# Nanobody design against an ABM domain-containing protein

The target is an ABM domain-containing protein from unclassified Chloroflexota.

Target sequence: MGENNMVVVQNRITAPASMAERIEHGFGQHSNLNEQPGFVSFKLLKATQAPGVAEDEVLYIASTEWESMEAYEAWRSGDAFARAHSGGQGPMRATLEIFEVKVTR

Starting nanobody, numbered sequentially: QVQLVESGGGLVQAGGSLRLSCAASGRTLSSYIIGWFRQAPGKEREIVGAIIWSSGRTYYADSVRGRVTISRDYAQNTVYLQMNSLKPEDTAVYYCAALNDLLYGFLQSPYLYAYWGQGTQVTVSS

Modelled complex:
């Protein structure tokens, strides 16, 4: 079995609860991700239990899986790798985290 | 908060050119993608193109590829949409909008853009 070079890139999104339908619809729209070399999968996850989420807010994770960091970087042009941090302001706040897949069962 | 104001719309003959401006105020655009969208009567709002403010990387919809250029002016906090070889089917209200640039994989979805301008009308006569 070969080395696992897969990575998971997650945008952790906090937003007012009133935006939940808009966010889910927005992430359900057409995306060029499915056509990118090395793209594996996308999931939009909604937190049902998460400490520190305000009662009037929702937490989502927009999670992409890639065959390698190189595949992700080719698509992102390097910006996301350099910006693993709390993102922007406005009603939809995002942070980016990147993970190596170490174990798959 | 980011406030966006479009300008530069108007009437132009087919084959002509027009430059739209999207002036931002309230804060810098350093963490945003600026998208240009258009909506023709009776149609859904569609992306025209976008620019990542920090890197200058651009995206163009297939329907306008080769006919439009998006650029930015750091000093004026402004994004431009240069449209050439205009056709009657380009007639629409044009909007600029701002998206958190960490979401660039979804830049085609208008629903994820947090801030919108009021729009500027472009009319292309035959």

All structures and binding outcomes here are computed predictions, and none comes from an experiment.

## Trial 1: Leu102Asn + Phe106Trp

With Leu102Asn + Phe106Trp, predicted binding moves upward. In CDR3, Asn102 keeps leucine's backbone hydrogen bond to target Asn11 and adds one to the backbone of target Ala94, suggesting that this strand suits a polar partner. Trp106 retains the packing on target Phe27 and Phe42 but leaves Leu33. Neither swap is tested alone, and both enter the incumbent, the best design so far.

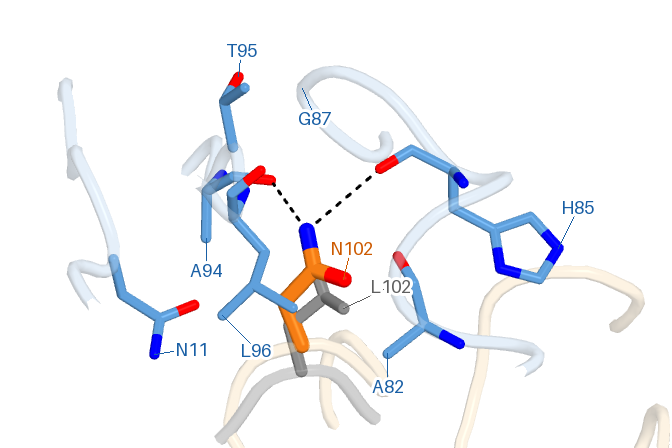
Leu102Asn near target Asn11, Ala94 and Leu96, with the old side chain gray, the new one orange and target residues blue. Each close-up shows one of several predicted models, with close polar atoms joined by dashes; the text counts only contacts that most of the models share.

## Trial 2: Ser30Asp + Ser55Ile

When Ser30Asp + Ser55Ile enters the incumbent, predicted binding holds about steady. CDR1 position 30 makes no lasting contact with either side chain. In CDR2, isoleucine cannot replace serine's hydrogen bond to target Asp79, so that bond appears dispensable. Neither swap is kept.

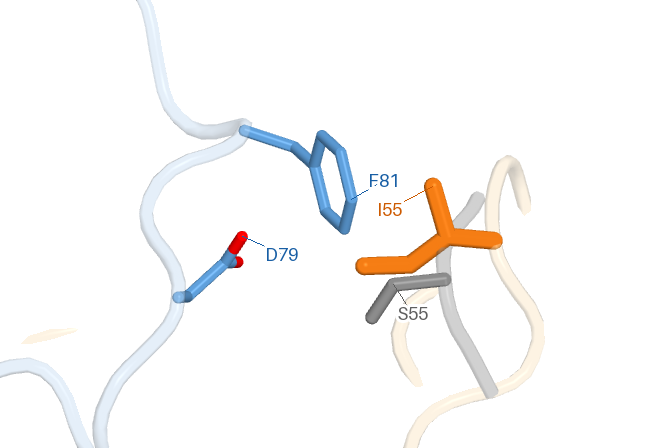
Ser55Ile beside target Asp79 and Phe81.

## Trial 3: Ser30Leu + Leu103Ala

In silico, Ser30Leu + Leu103Ala should lower affinity sharply. Position 30 still sits clear of the target, whereas alanine gives up Leu103's packing on target Asn11, Phe27 and Ala94. The pose shifts, and binder Asn102 loses its bond to target Ala94. The missing hydrophobic bulk is the likelier cause, and the incumbent stands.

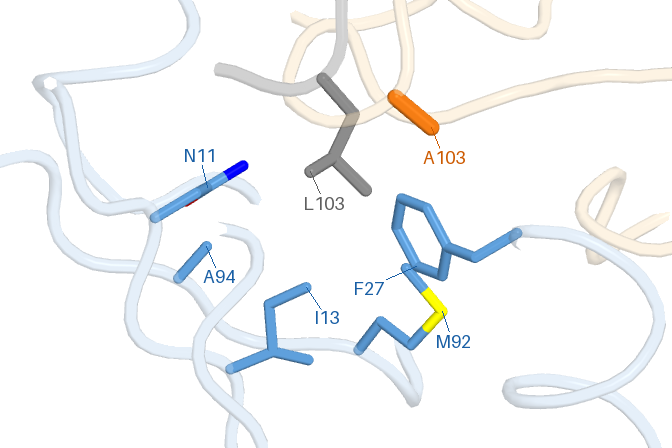
Leu103Ala among target Asn11, Phe27 and Ala94.

## Trial 4: Asp101Met + Tyr111Asp + Ala114Leu

Introduced into this binder, Asp101Met + Tyr111Asp + Ala114Leu improves predicted binding. Asp111 keeps the backbone bond to target Arg22 and trades tyrosine's packing on target His25 and Gly26 for a hydrogen bond to His25. An acid plausibly suits these arginine and histidine neighbors. Leu114 reaches target Pro91 and Met92, a nonpolar patch that alanine misses. Met101 gives up aspartate's contact with target Phe81 and only grazes Arg76. All three carry forward, with their individual shares unknown.

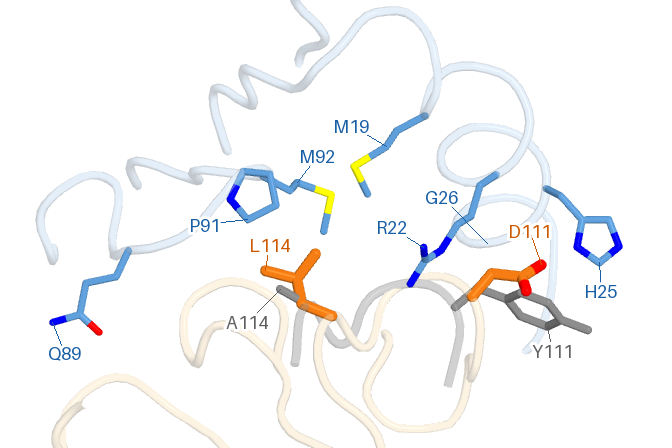
Tyr111Asp and Ala114Leu with target Arg22, His25, Pro91 and Met92.

## Trial 5: Arg57Trp + Gly105Val

Arg57Trp + Gly105Val is a probable impairment to binding. In CDR2, Trp57 exchanges arginine's contacts with target Arg76 and Ser77 for packing on Asp79 and Ala80 and a bond to the Asp79 backbone. Val105 settles against target Trp75, but binder Tyr104 leaves that ring and binder Leu103 leaves target Phe27. The new packing may come at the expense of its neighbors. Both swaps are dropped.

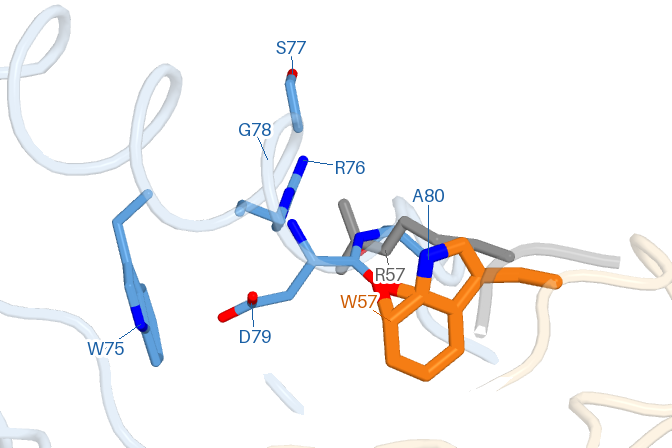
Arg57Trp along the target stretch from Trp75 to Ala80.

## Trial 6: Gly105Ser + Gln108Glu + Ser109Ala

The binder carrying Gly105Ser + Gln108Glu + Ser109Ala is predicted to outperform the incumbent. Where glycine only brushes the target, Ser105 hydrogen-bonds to target Tyr72, packs on Trp75 and makes a backbone bond to Arg76. Glu108 keeps glutamine's packing on target His30, adds a hydrogen bond to it, and uses its new charge in a salt bridge with target Arg76. Ala109 gives up serine's bond to target Gly26. The polar gains seem to outweigh that loss, and all three are kept.

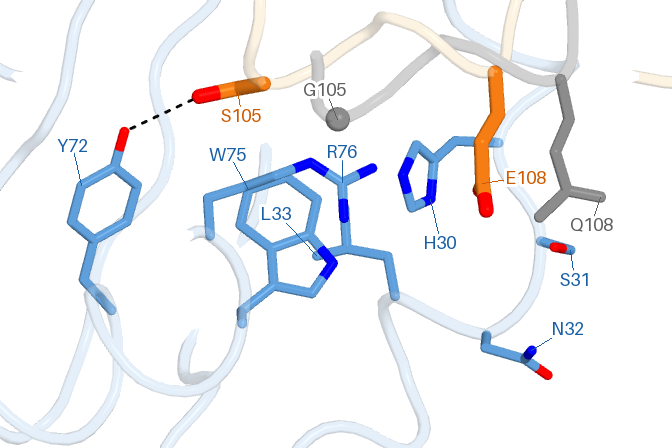
Gly105Ser and Gln108Glu with target His30, Tyr72, Trp75 and Arg76.

## Trial 7: Tyr32Val + Arg57Leu + Leu112Val

For Tyr32Val + Arg57Leu + Leu112Val, predicted binding heads steeply downward. No reliable pose emerges, so only the old contacts offer clues. Tyr32 in CDR1 skims target Gln89 and Gly90, Arg57 rests on target Ser77, and Leu112 lies against Gly26 and Phe27 of a target helix. A shorter valine may not reach that helix, though any of the swaps could be responsible. None is kept.

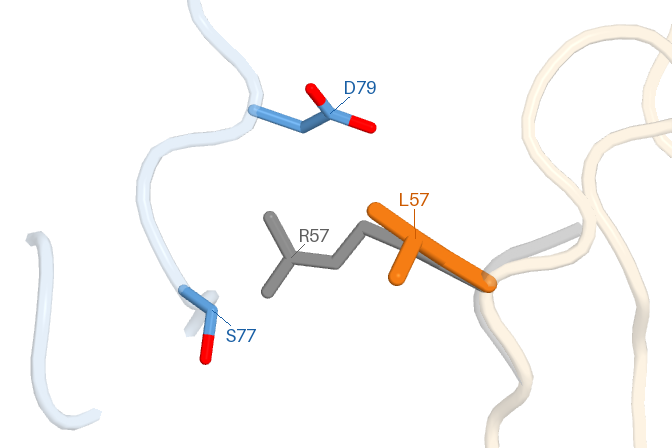
Arg57Leu near target Ser77 and Asp79, with the variant laid onto the earlier design's pose.

## Trial 8: Ser105Tyr + Pro110Val + Leu114Phe

When Ser105Tyr + Pro110Val + Leu114Phe enters the incumbent, predicted binding declines. Tyr105 spreads over target Leu33, Gln36, Trp66, Tyr72 and Trp75 but lacks serine's bond to Arg76. Val110 replaces proline's packing on target Gln29 with a backbone bond, and Phe114 moves from target Pro91 toward Arg22 and Met92. Meanwhile, binder Asn102 and Leu103 both lose target Ala94, so the larger rings may pull CDR3 off that strand. The incumbent stays.

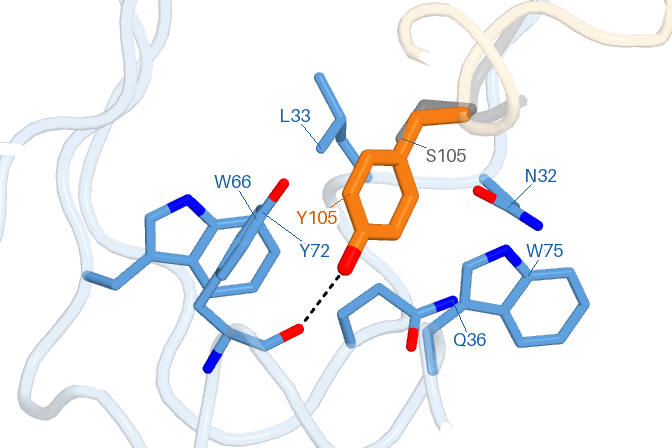
Ser105Tyr among target Leu33, Trp66, Tyr72 and Trp75, with the old binder laid onto the new pose.

## Trial 9: Arg57Gln + Tyr115Arg

In silico, Arg57Gln + Tyr115Arg should leave affinity about the same. Gln57 loses the packing on target Ser77 and only brushes Gly78 and Phe81. Arg115, like the tyrosine before it, hardly reaches target Pro91. Both positions appear peripheral, and neither swap carries forward.

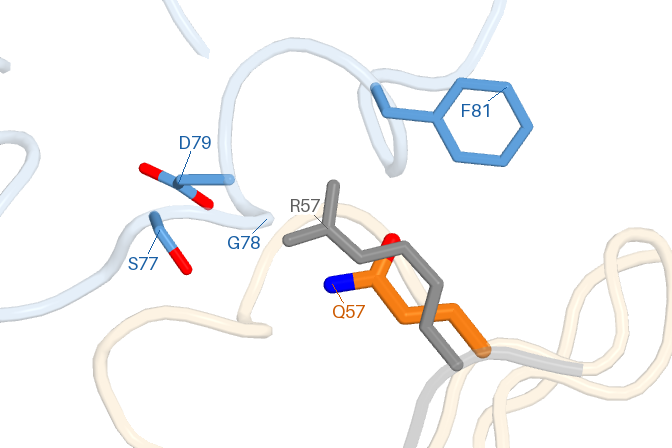
Arg57Gln near target Ser77, Gly78 and Phe81.

## Trial 10: Leu112Met + Tyr113Phe

In this binder, Leu112Met + Tyr113Phe severely impairs predicted binding. The changes look conservative, yet the complex has no dependable pose. Tyr113 bonds to target Arg22 through its backbone, which phenylalanine could also do. Suspicion therefore leans toward position 112, where flexible methionine may fit target Gly26 and Phe27 less well than branched leucine. Both are discarded.

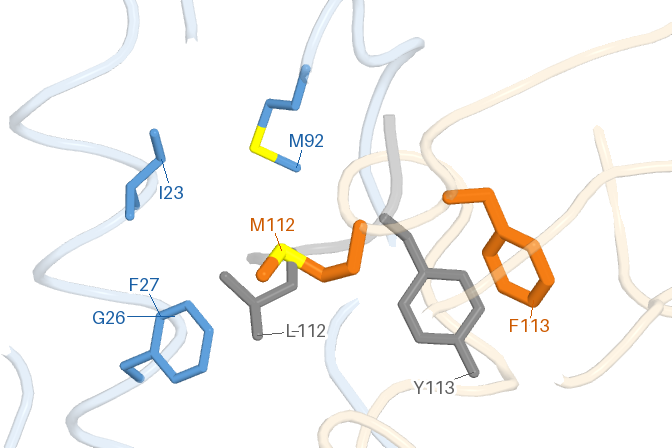
Leu112Met and Tyr113Phe with target Ile23, Gly26, Phe27 and Met92.

## Trial 11: Ser31Lys + Ser105Asn + Trp106Arg

Ser31Lys + Ser105Asn + Trp106Arg is a probable major impairment, with no trustworthy pose. In the incumbent, Trp106 hydrogen-bonds to target Asn11 and nestles among Phe27, His30, Leu33, Phe42, Thr64 and Trp75. Arginine would put a charge into this largely hydrophobic pocket, a likely cause. Asn105 may also disturb serine's bonds, while Ser31 in CDR1 has only a glancing contact with target Gln89 to lose. None is retained.

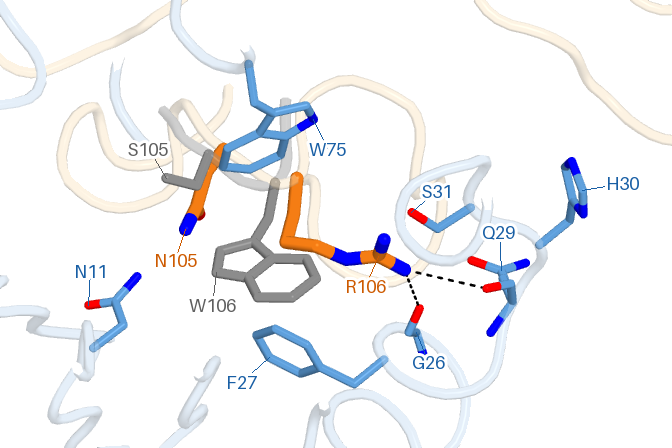
Trp106Arg and Ser105Asn near target Asn11, Phe27, His30 and Trp75.

## Trial 12: Asn100His + Asn102Gln

The binder carrying Asn100His + Asn102Gln is predicted to fall far short of the incumbent. His100 packs on target Gly88 and Met92 and bonds to the Met92 backbone, where asparagine has only faint contacts. Gln102 touches target His85 and Ala94 but loses the bonds to both Asn11 and Ala94. Its extra methylene may spoil the geometry along the strand. The incumbent is unchanged.

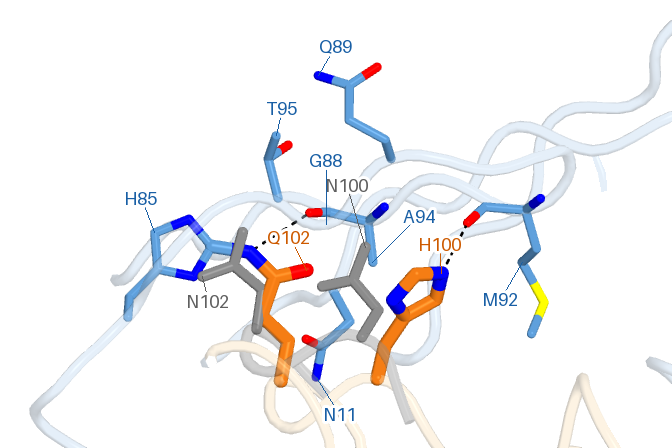
Asn102Gln and Asn100His with target Asn11, His85, Met92 and Ala94.

## Trial 13: Arg57Lys + Ser105Gly + Leu114Gly

With Arg57Lys + Ser105Gly + Leu114Gly, predicted binding moves sharply downward. Gly105 forfeits the bonds to target Tyr72 and Arg76, and Gly114 the packing on target Met19 and Pro91. Glycines may also loosen CDR3. Lys57 slackens the contact with target Ser77, but glutamine loses that contact at little apparent cost, so the glycines are the stronger suspects. All three are dropped.

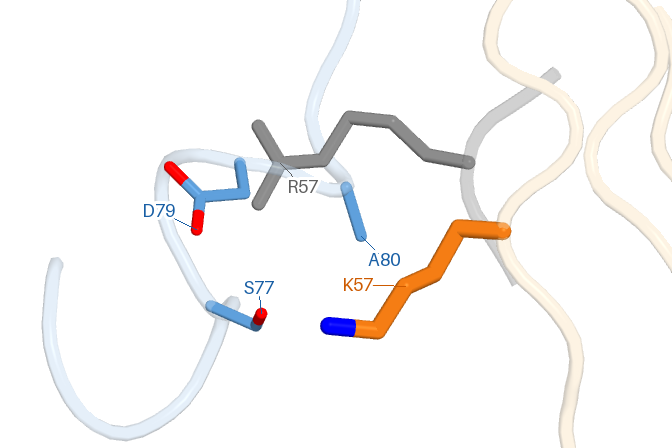
Arg57Lys near target Ser77, Asp79 and Ala80.

## Trial 14: Leu103Tyr + Ala109Gly

When Leu103Tyr + Ala109Gly enters the incumbent, predicted binding declines steeply. Tyr103 keeps target Ile13 but trades Asn11 and Ala94 for Phe27 and Met92, and binder Asn102 again loses its Ala94 bond. Together with the alanine result, this suggests a site sized for leucine. Position 109 makes little contact either way, although glycine could add flexibility. Neither swap is kept.

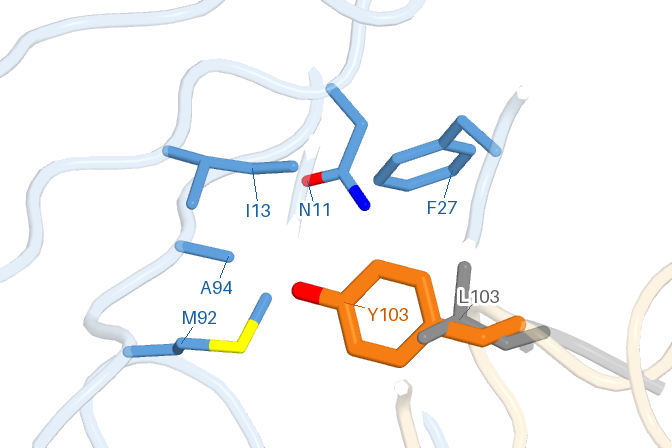
Leu103Tyr among target Asn11, Ile13, Phe27, Met92 and Ala94, with the old binder laid onto the new pose.

## Trial 15: Tyr104Gln + Asp111Glu + Leu112Ala

In silico, Tyr104Gln + Asp111Glu + Leu112Ala should greatly lower affinity. No credible pose remains. Gln104 removes a ring that packs on target Leu96 and a hydroxyl suited to bonding with target Tyr72. Glu111 lengthens the side chain that bonds to target His25, and Ala112 removes most of the bulk facing target Gly26 and Phe27. The effects cannot be separated, and the incumbent stays.

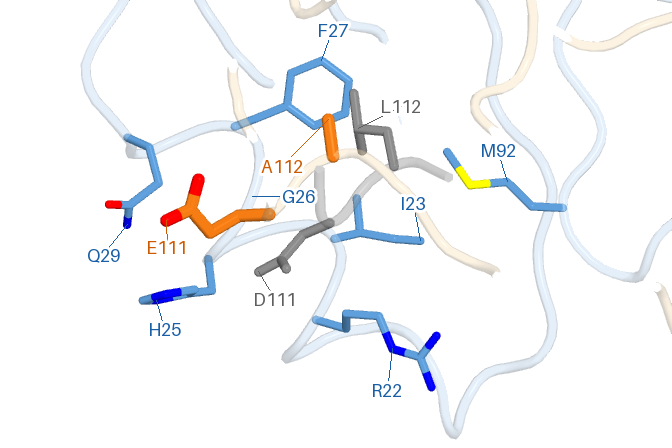
Asp111Glu and Leu112Ala beside target Arg22, His25, Gly26 and Phe27.

## Trial 16: Asn100Glu + Ser105Ala

Introduced into this binder, Asn100Glu + Ser105Ala impairs predicted binding. Glu100 gains a bond to the backbone of target Gly88. Ala105 packs on target Leu33 and Trp75 but loses the bonds to Tyr72 and Arg76, and binder Trp106 slips off Leu33. The missing serine hydroxyl may account for the decline. Both swaps are dropped.

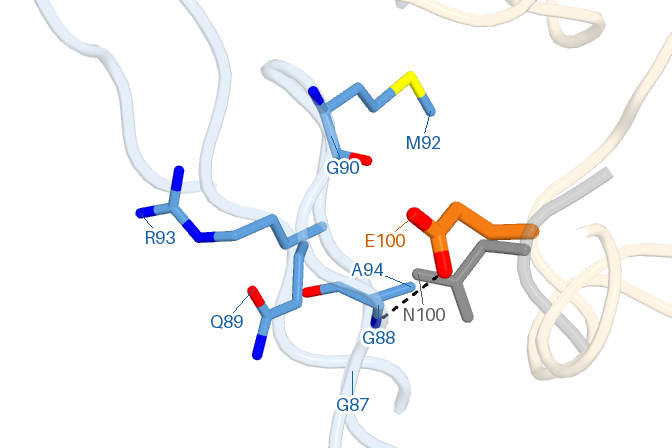
Asn100Glu beside target Gly87, Gly88 and Met92.

## The best design and what the target wants

The best design comes from trial 6 and carries Asp101Met + Leu102Asn + Gly105Ser + Phe106Trp + Gln108Glu + Ser109Ala + Tyr111Asp + Ala114Leu. It is predicted to bind far better than the starting nanobody, with moderate confidence in the modelled interface.

Final sequence: QVQLVESGGGLVQAGGSLRLSCAASGRTLSSYIIGWFRQAPGKEREIVGAIIWSSGRTYYADSVRGRVTISRDYAQNTVYLQMNSLKPEDTAVYYCAALNMNLYSWLEAPDLYLYWGQGTQVTVSS

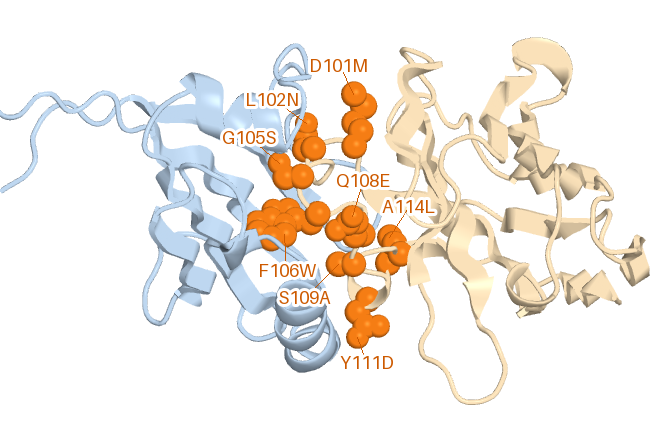
The final complex, with the target pale blue, the binder pale orange and side chains that differ from the start as orange spheres.

CDR3 carries the interface. Because swaps come in groups, the preferences at single positions are inferences.

The predictions favor Trp106 in the pocket around target Phe27 and Phe42, with leucines at 103 against target Ile13 and Ala94, at 112 against target Gly26 and Phe27, and at 114 against target Met19 and Pro91. They also favor well-placed polar groups: Asn102 along the target's Ala94 strand, Tyr104 and Ser105 at target Tyr72, Glu108 between target His30 and Arg76, and Asp111 at target His25.

They disfavor resizing Leu103, lengthening Asn102, putting a charge at 106, and replacing Ser105 or Leu112. Every variant lacking Leu112 loses its pose. Changes at binder positions 30, 55 and 115 offer little, and extra contacts do not appear to pay when they cost CDR3 its hold on target Ala94.